# Mutations in a minibinder against a VOC family protein

The binder covered a surface of a VOC family protein made up of lysine-rich strands, neighboring loops and a short helical stretch. Lysine offers two kinds of contact, a charged tip for salt bridges and a hydrocarbon stem for packing.

Target sequence: MQKLTDIGLHPEQMLANLPVFLDRITALANELGLSLEQYQADHIALRVNDLDIAKALHQAWLAYGDEWSNNMINGRPIIVIGFHQPLNVGSWSIECLELPYPSDKTYPQEGWEHVEFVIPGKANNTDELKDVLESAFPLLEQEWPRLSEKGIKLKASSPSGEKERLPNPTYAFKKNGVCIKLHPCSLKDVIDSEYA

Starting minibinder, 92 residues: GYSVSASSGDPEPFIARLVSVLVDLLEDYLYDGFDDYDPDFEFILTGRDPDGDYFVFYFKEKDTIPLLEILLRYADAEDAERVRALLEYARQ

Computed backbone of the complex, before any changes:
Amino acid sequence: MQKLTDIGLHPEQMLANLPVFLDRITALANELGLSLEQYQADHIALRVNDLDIAKALHQAWLAYGDEWSNNMINGRPIIVIGFHQPLNVGSWSIECLELPYPSDKTYPQEGWEHVEFVIPGKANNTDELKDVLESAFPLLEQEWPRLSEKGIKLKASSPSGEKERLPNPTYAFKKNGVCIKLHPCSLKDVIDSEYA
Amino acid sequence: GYSVSASSGDPEPFIARLVSVLVDLLEDYLYDGFDDYDPDFEFILTGRDPDGDYFVFYFKEKDTIPLLEILLRYADAEDAERVRALLEYARQ
């Protein structure tokens, strides 16, 4: 607890900074022409580079919620903690935390990193998700070729494994350590489908 | 996207710039990149070669280490240090 406080990663400190982080998410969304206020922000994710700090964060966040998932993905555990009380900021009510344990690689910034939003629609792959996104956000079609000049990195990906059970392709947009992800199914629904 | 274009008909300056732009791209995507690995995701680089012809070069995420090994052979001293750092990072 004191170790987390000293580096600014205690849950109370992170929650106090949440509105500032979500302002940065909103600024990125505006650059992309994404009006996200009406869409579910289903989870928020953090980054941590040190294994011992990750263990401390894992325990500290369990005071705020219950562990919904603890799976090995890309060689390290990814923890999902469902909040006892959703994180309410503006129109968003964020229901869970994604906490990846560190890999061998180092992130330039620790703390809040991305918010993922549910954009409803049938999408089994990234091509179909692109169609859903362009329907939901008509200005996005004009923005694809302009992302690089705005300093925005883009990655479209699909989950592996039992991908036919509940496909959840993702579009991720990142600038200055802040990332927006868009997908058709909430993380909770994906986790629930794995235990059904 | 990333782009690079020749400023003259000489291939050597163009090759040096191509290496530098690929190093910039890999630094952007590896050091402050995405967590979601997709071995078939393609990085794309475009531009015009020394003959003025438009080109598209792409490689898959799974081929990052082989590409870095190739780039090390062509990089100048400054870029070679960057490529070695990227290789060390990618091989972790």

All structures and binding outcomes described here came from computation rather than measurement. Each variant was built on the current lead, the best design up to that point, and compared with it.

## D28E and D38S

Binder D28, in the first helix, hydrogen-bonded through its backbone to target K153, while binder loop residue D38 grazed target residues 155–158. The pair of mutations was computed to be unfavorable, and the starting design remained the current lead. No reliable pose emerged, so neither the longer acid nor the lost charge could be blamed.

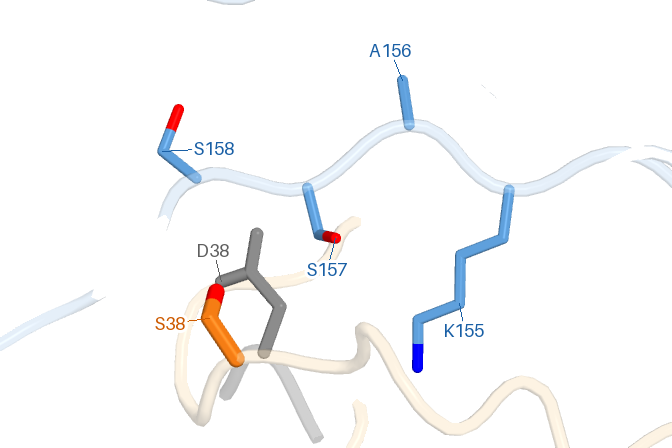
D38S overlaid on the earlier pose near target K155 to S158, with the old side chain gray, the new one orange and target residues blue. In every panel, a dashed line is a polar contact in that particular model; the text follows the consensus of the predictions, so the two can differ.

## D28S and F43Y

Binder D28 reached target K153 only through its backbone, and F43, in the binder's second strand, had no stable contact. This variant was computed to be favorable and became the current lead.

S28 added a hydrogen bond to target K153, and Y43 lay against target K155. The pose also shifted, pairing the backbones of binder E42 and I44 with target A156 and L154, while the binder's last helix let go of target K105. The strand pairing probably helped, although neither mutation was tested alone.

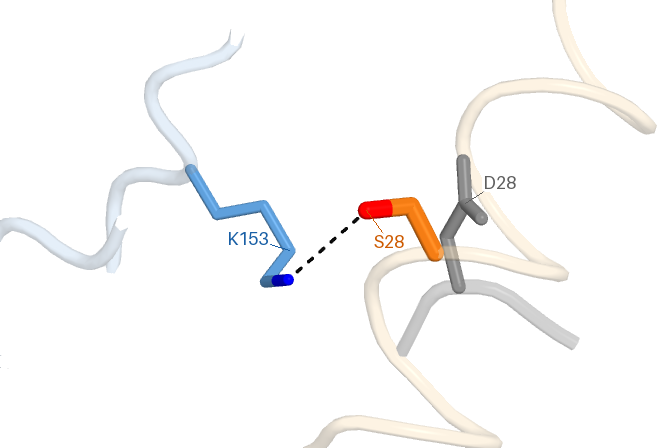
D28S beside target K153.

## F41R and Y43E

Binder loop residue F41 rested on target K155 and S157, and Y43 shared that lysine. Replacing both rings with charged side chains was computed to be strongly unfavorable. The variant could not be placed reliably, so lost packing around the lysine was only a possible cause.

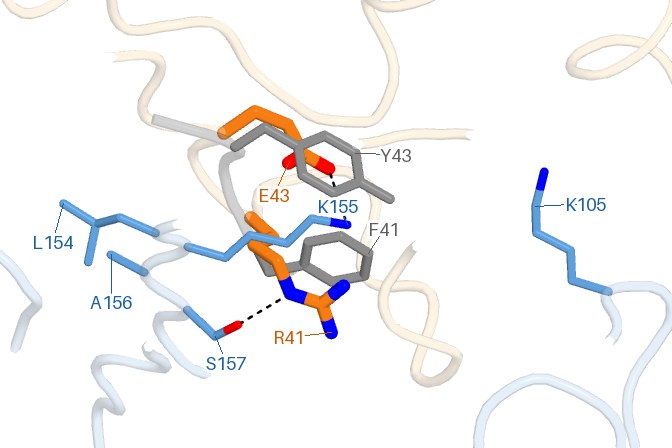
F41R and Y43E near target L154, K155, A156 and S157.

## Y37V and T46I

Binder loop residue Y37 brushed target N74. T46, in the second strand, packed against target W144 and P145 and hydrogen-bonded with S148. Together, the mutations were computed to be unfavorable. V37 gained packing and a backbone hydrogen bond with target N74, and I46 contacted target W144 and L147. Isoleucine lacks a hydroxyl, however, and the lost side-chain bond to target S148 may have outweighed these gains.

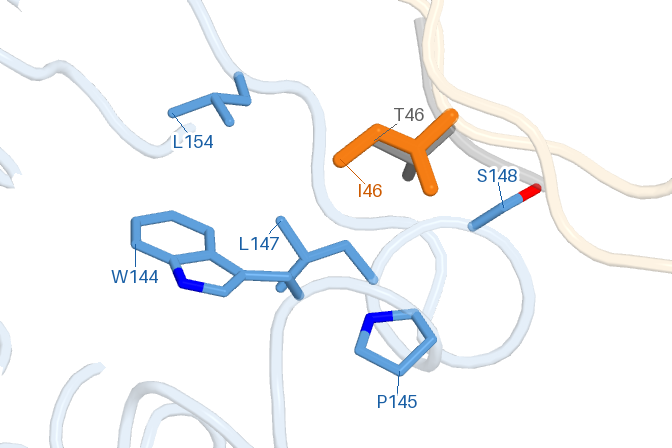
T46I among target W144, P145, L147 and S148.

## F41S

Binder F41 lay against target K155 and S157, just before the paired strand. Serine here was computed to be strongly favorable, and the mutation was carried forward. S41 kept both partners, while binder T46 gained a hydrogen bond to target S148 and binder R48 lost packing against target E149. A small polar residue may have let the strand settle better, though the contacts hardly explained so large an effect.

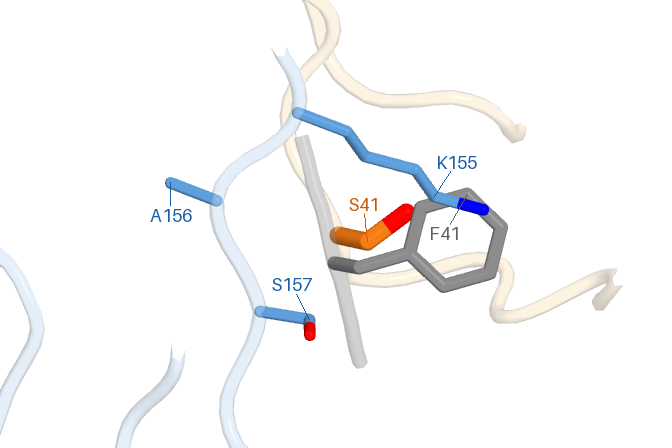
F41S beside target K155, A156 and S157.

## V56T

In the binder's third strand, V56 packed against target P145. The mutation was computed to be about neutral and was not kept. Threonine, similar in shape but more polar, only skimmed the proline, suggesting that this contact contributed little.

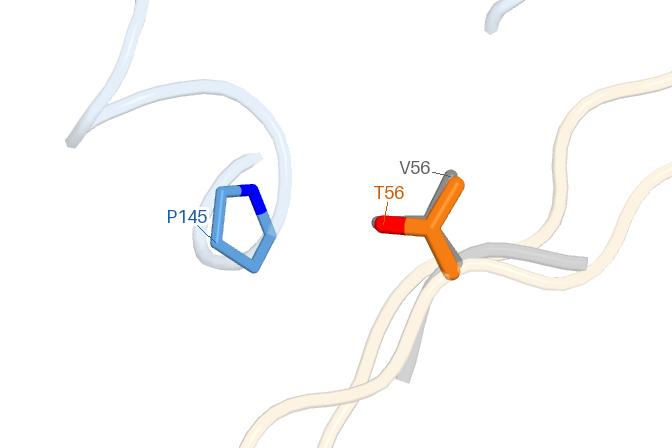
V56T next to target P145.

## R48Y and Y54F

Binder R48, in the second strand, formed a salt bridge with target E149. Y54, in the third, hydrogen-bonded to that glutamate and packed against it, P145 and R146. The combination was computed to be unfavorable. Y48 merely grazed target P145, and F54 retained only that proline. Losing both polar links to E149 was a plausible cause, along with the loss of two hydrogen bonds from binder T46 to target S148.

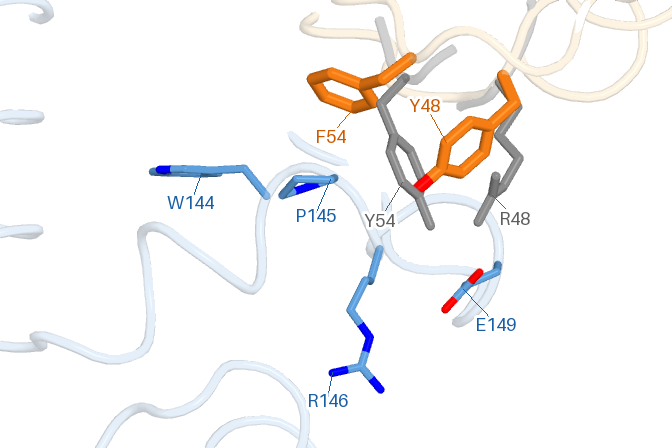
R48Y and Y54F near target W144, P145, R146 and E149.

## D35P and Y58E

Binder loop residue D35 formed a salt bridge with target R47 and touched Y107, but also sat near the target's acidic E113. Binder Y58, in the third strand, just reached target K130. The computed outcome was essentially unchanged, and the current lead stayed. P35 kept the packing against R47 and Y107, while E58 made no lasting contact. Removing the aspartate may have cancelled an attraction and a repulsion together.

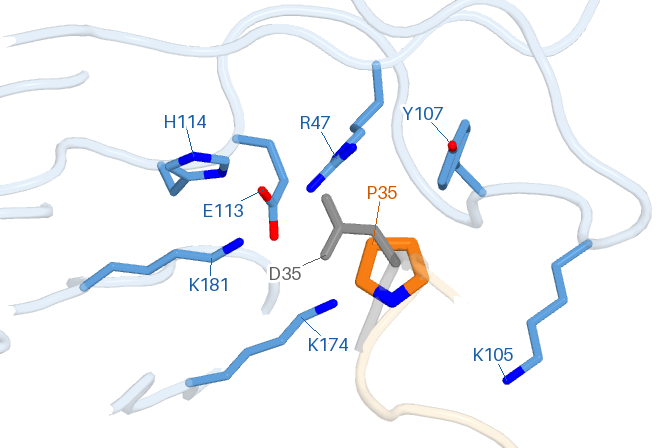
D35P among target R47, Y107 and E113.

## Y43L and R48N

Binder Y43 lay on target K155, and binder R48 paired with target E149. Mutating both was computed to be unfavorable. L43 still packed against the lysine, but N48 found no partner, and binder T46 again lost two hydrogen bonds to target S148. Both variants lacking R48 thus fared poorly, which suggested a useful salt bridge, although each carried a second mutation.

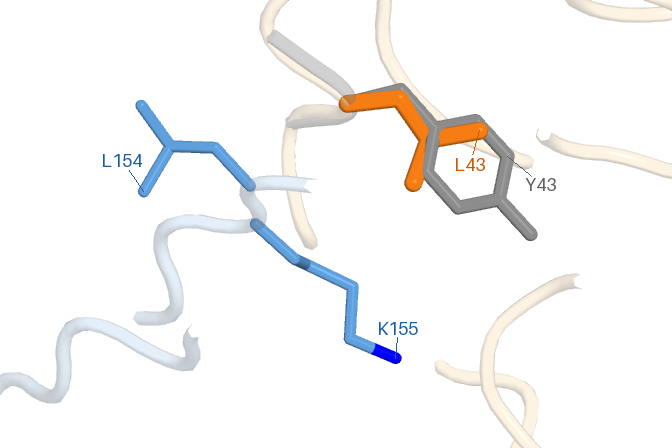
Y43L beside target L154 and K155.

## F34K

From a binder loop, F34 nestled among target K153, L154, K155, A172 and K174, with a backbone hydrogen bond to K105. Lysine in its place was computed to be strongly unfavorable. K34 touched only target K105, and binder D32 and G33 lost their backbone hydrogen bonds to the target. A site lined with lysine stems probably welcomed a hydrophobic group but repelled another positive charge.

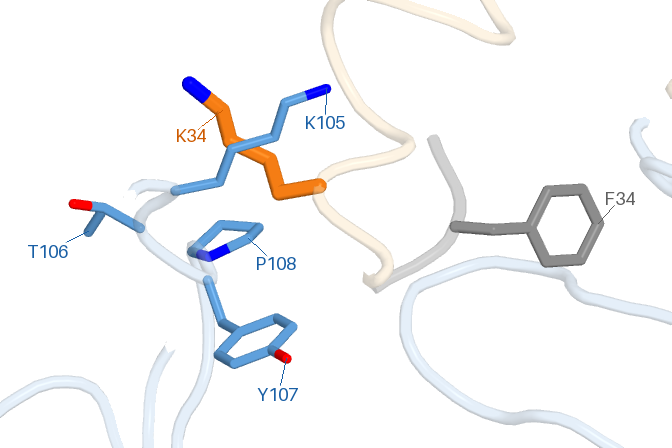
F34K near target K105 to P108, with the old binder overlaid on the new pose.

## Y54P and K60R

Both positions lay in the binder's third strand, where Y54 covered target P145, R146 and E149, and K60 had no regular partner. The variant was computed to be unfavorable. Neither new residue held a target contact. Proline removed the ring and tends to disrupt strands, making it the likelier cause.

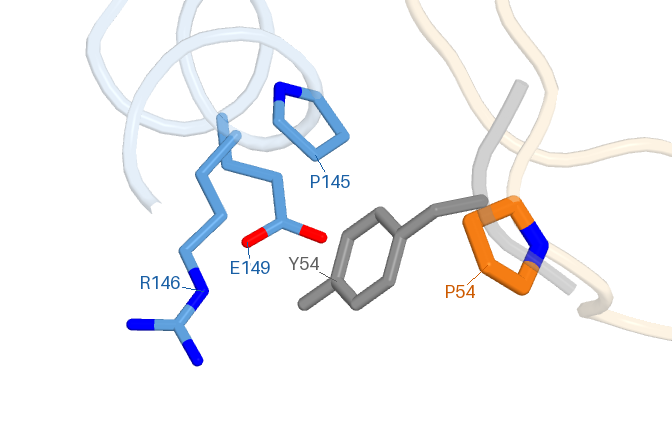
Y54P near target P145, R146 and E149.

## S41M and E61W

Binder S41 touched target K155 and S157, and E61, in another binder loop, formed a salt bridge with the same lysine. These bulkier replacements were computed to be strongly unfavorable. M41 kept both contacts, but W61 had none, and a new bridge from binder D36 to target K155 did not compensate. Crowding at position 41, the missing acid at 61, or both could have been responsible.

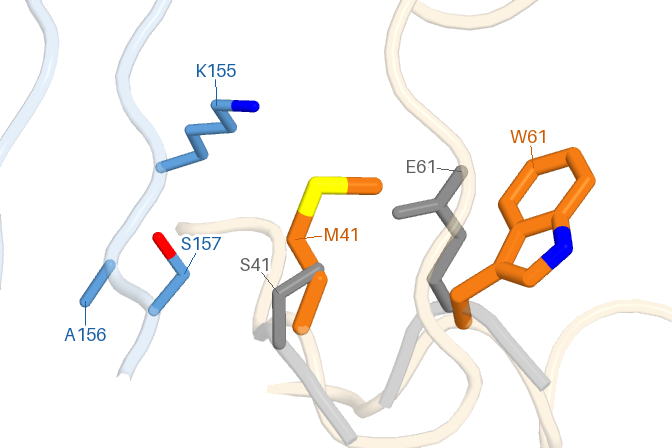
S41M and E61W around target K155, A156 and S157.

## Y43E

The ring of binder Y43 rested against target K155. Glutamate, introduced here alone, was computed to be strongly unfavorable. E43 made only glancing contact with target L154 and K155. Although an acid looks like a natural partner for lysine, this position apparently needed a broad surface against the lysine's stem.

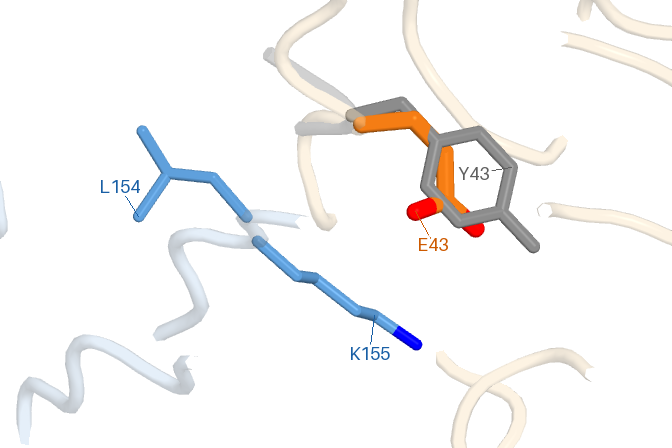
Y43E beside target L154 and K155.

## F34L

Binder F34 occupied the site formed by target K153, L154, K155, A172 and K174. Leucine was computed to be roughly equivalent, and the current lead retained phenylalanine. L34 kept all those partners except A172, while neighboring binder D35 traded packing against target R47 and Y107 for bonds to K105 and K181. Set beside F34K, this suggested that hydrophobicity mattered more here than aromaticity.

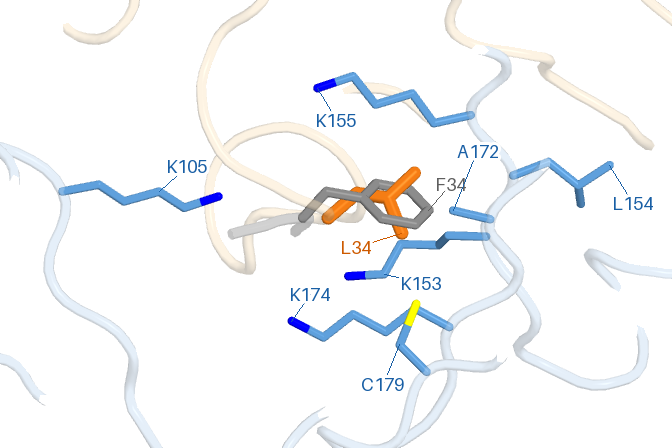
F34L among target K153, L154, K155, A172 and K174.

## L25F

L25, in the binder's first helix, made only marginal contact with target S148. Enlarging it was computed to be strongly unfavorable. F25 had no persistent target contact, binder T46 exchanged a hydrogen bond to target S148 for one to W144, and binder V56 left target P145. The ring may have disturbed the binder's own packing and altered the interface indirectly.

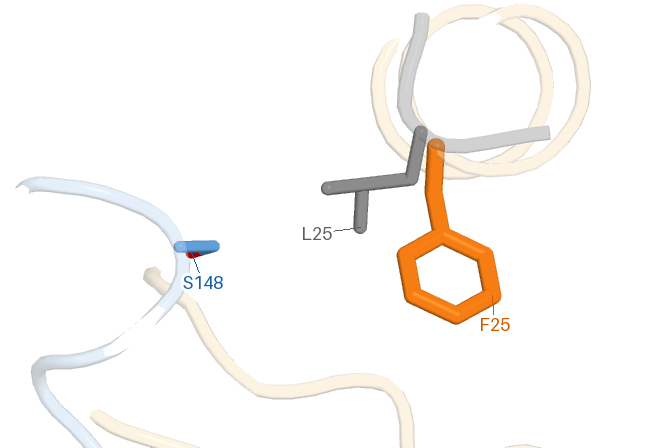
L25F near target S148.

## E42I and Y43E

Binder E42 paired backbone to backbone with target A156, and binder Y43 leaned on target K155. The double mutation was computed to be strongly unfavorable. I42 preserved the backbone bond, and E43 this time both packed against the lysine and formed a salt bridge with it. Given the result for Y43E alone, even a charge pair seemed a poor substitute for the ring.

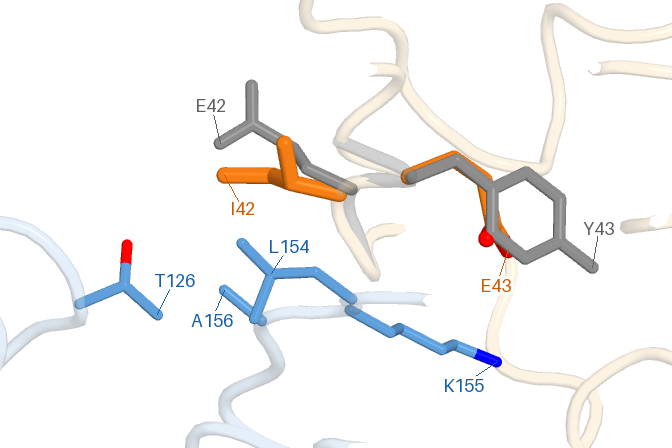
E42I and Y43E near target T126, L154, K155 and A156.

## L18N and V56T

Binder L18, in the first helix, had no consistent target contact, while binder V56 touched target P145. This pair was computed to be favorable, and both mutations entered the current lead.

N18 likewise had no partner, and T56 only brushed target W144. Elsewhere, binder I44 gained packing against W144 and binder Y58 hydrogen-bonded to target K130, although binder Y54 lost target E149. Because V56T alone had been neutral, L18N probably acted indirectly, by itself or together with the threonine.

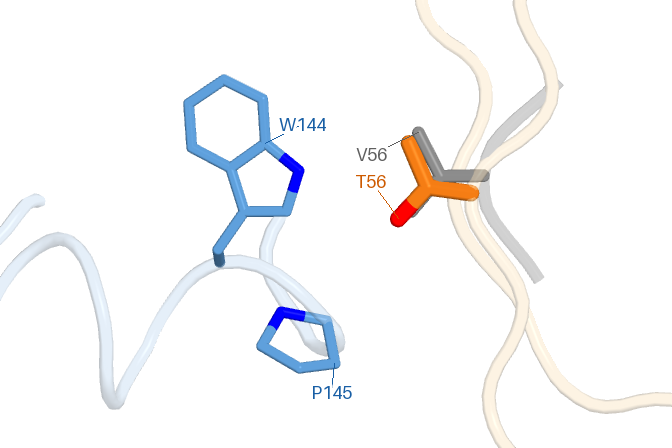
V56T beside target W144 and P145.

## E61D

Binder E61 formed a salt bridge with target K155. Shortening it by one methylene group was computed to be unfavorable. D61 kept the bridge, but despite some new contacts elsewhere, binder I44 and Y58 lost target W144 and K130, respectively. The shorter acid may have drawn the binder toward the lysine at their expense.

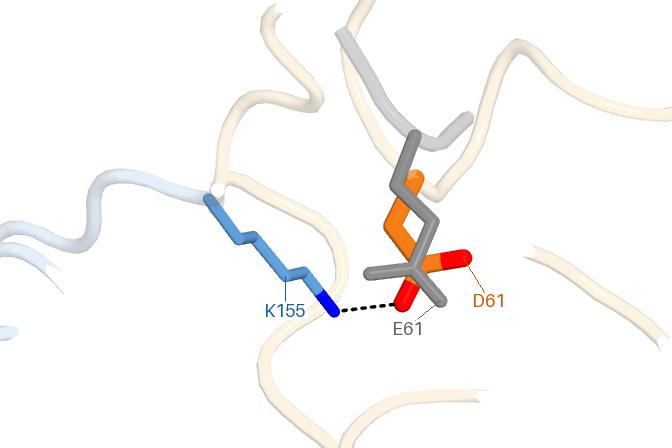
E61D next to target K155.

## What the target wants from a binder

The best design carried L18N, D28S, F41S, F43Y and V56T. It was computed to be far more favorable than the start, and its interface was predicted with confidence.

Final sequence: GYSVSASSGDPEPFIARNVSVLVDLLESYLYDGFDDYDPDSEYILTGRDPDGDYFTFYFKEKDTIPLLEILLRYADAEDAERVRALLEYARQ

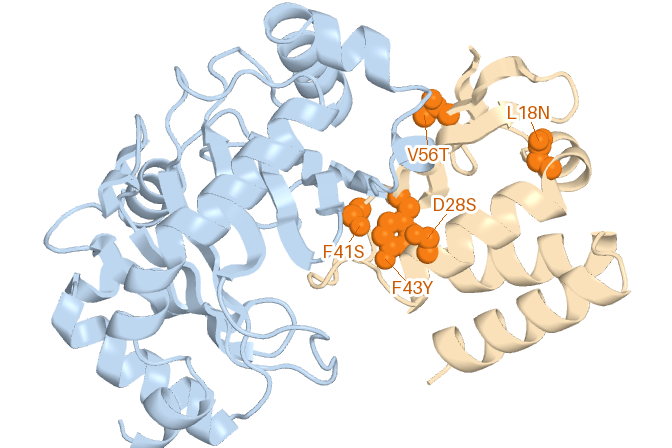
The final complex, with the target pale blue, the binder pale orange and side chains that differ from the start as orange spheres.

The predictions favored a binder strand paired through positions 42 and 44 with target A156 and L154. Around target K155, they preferred a small serine at binder position 41, tyrosine at 43 and the reach of glutamate at 61. Position 34 called for a hydrophobic side chain, either phenylalanine or leucine. Nearby binder acids D32, D35 and D36 met the target's positive charges, though D35 appeared replaceable.

Along target residues 144–149, the favored designs retained binder T46, R48 and Y54, supplying a hydroxyl, a positive charge and a ring, although these were tested only in double mutations. The predictions argued against lysine at 34, glutamate at 43 and added bulk at 25, and less certainly against large residues at 41 and proline at 54. On this basic surface, they rewarded packing against the lysine stems as well as matching their charge.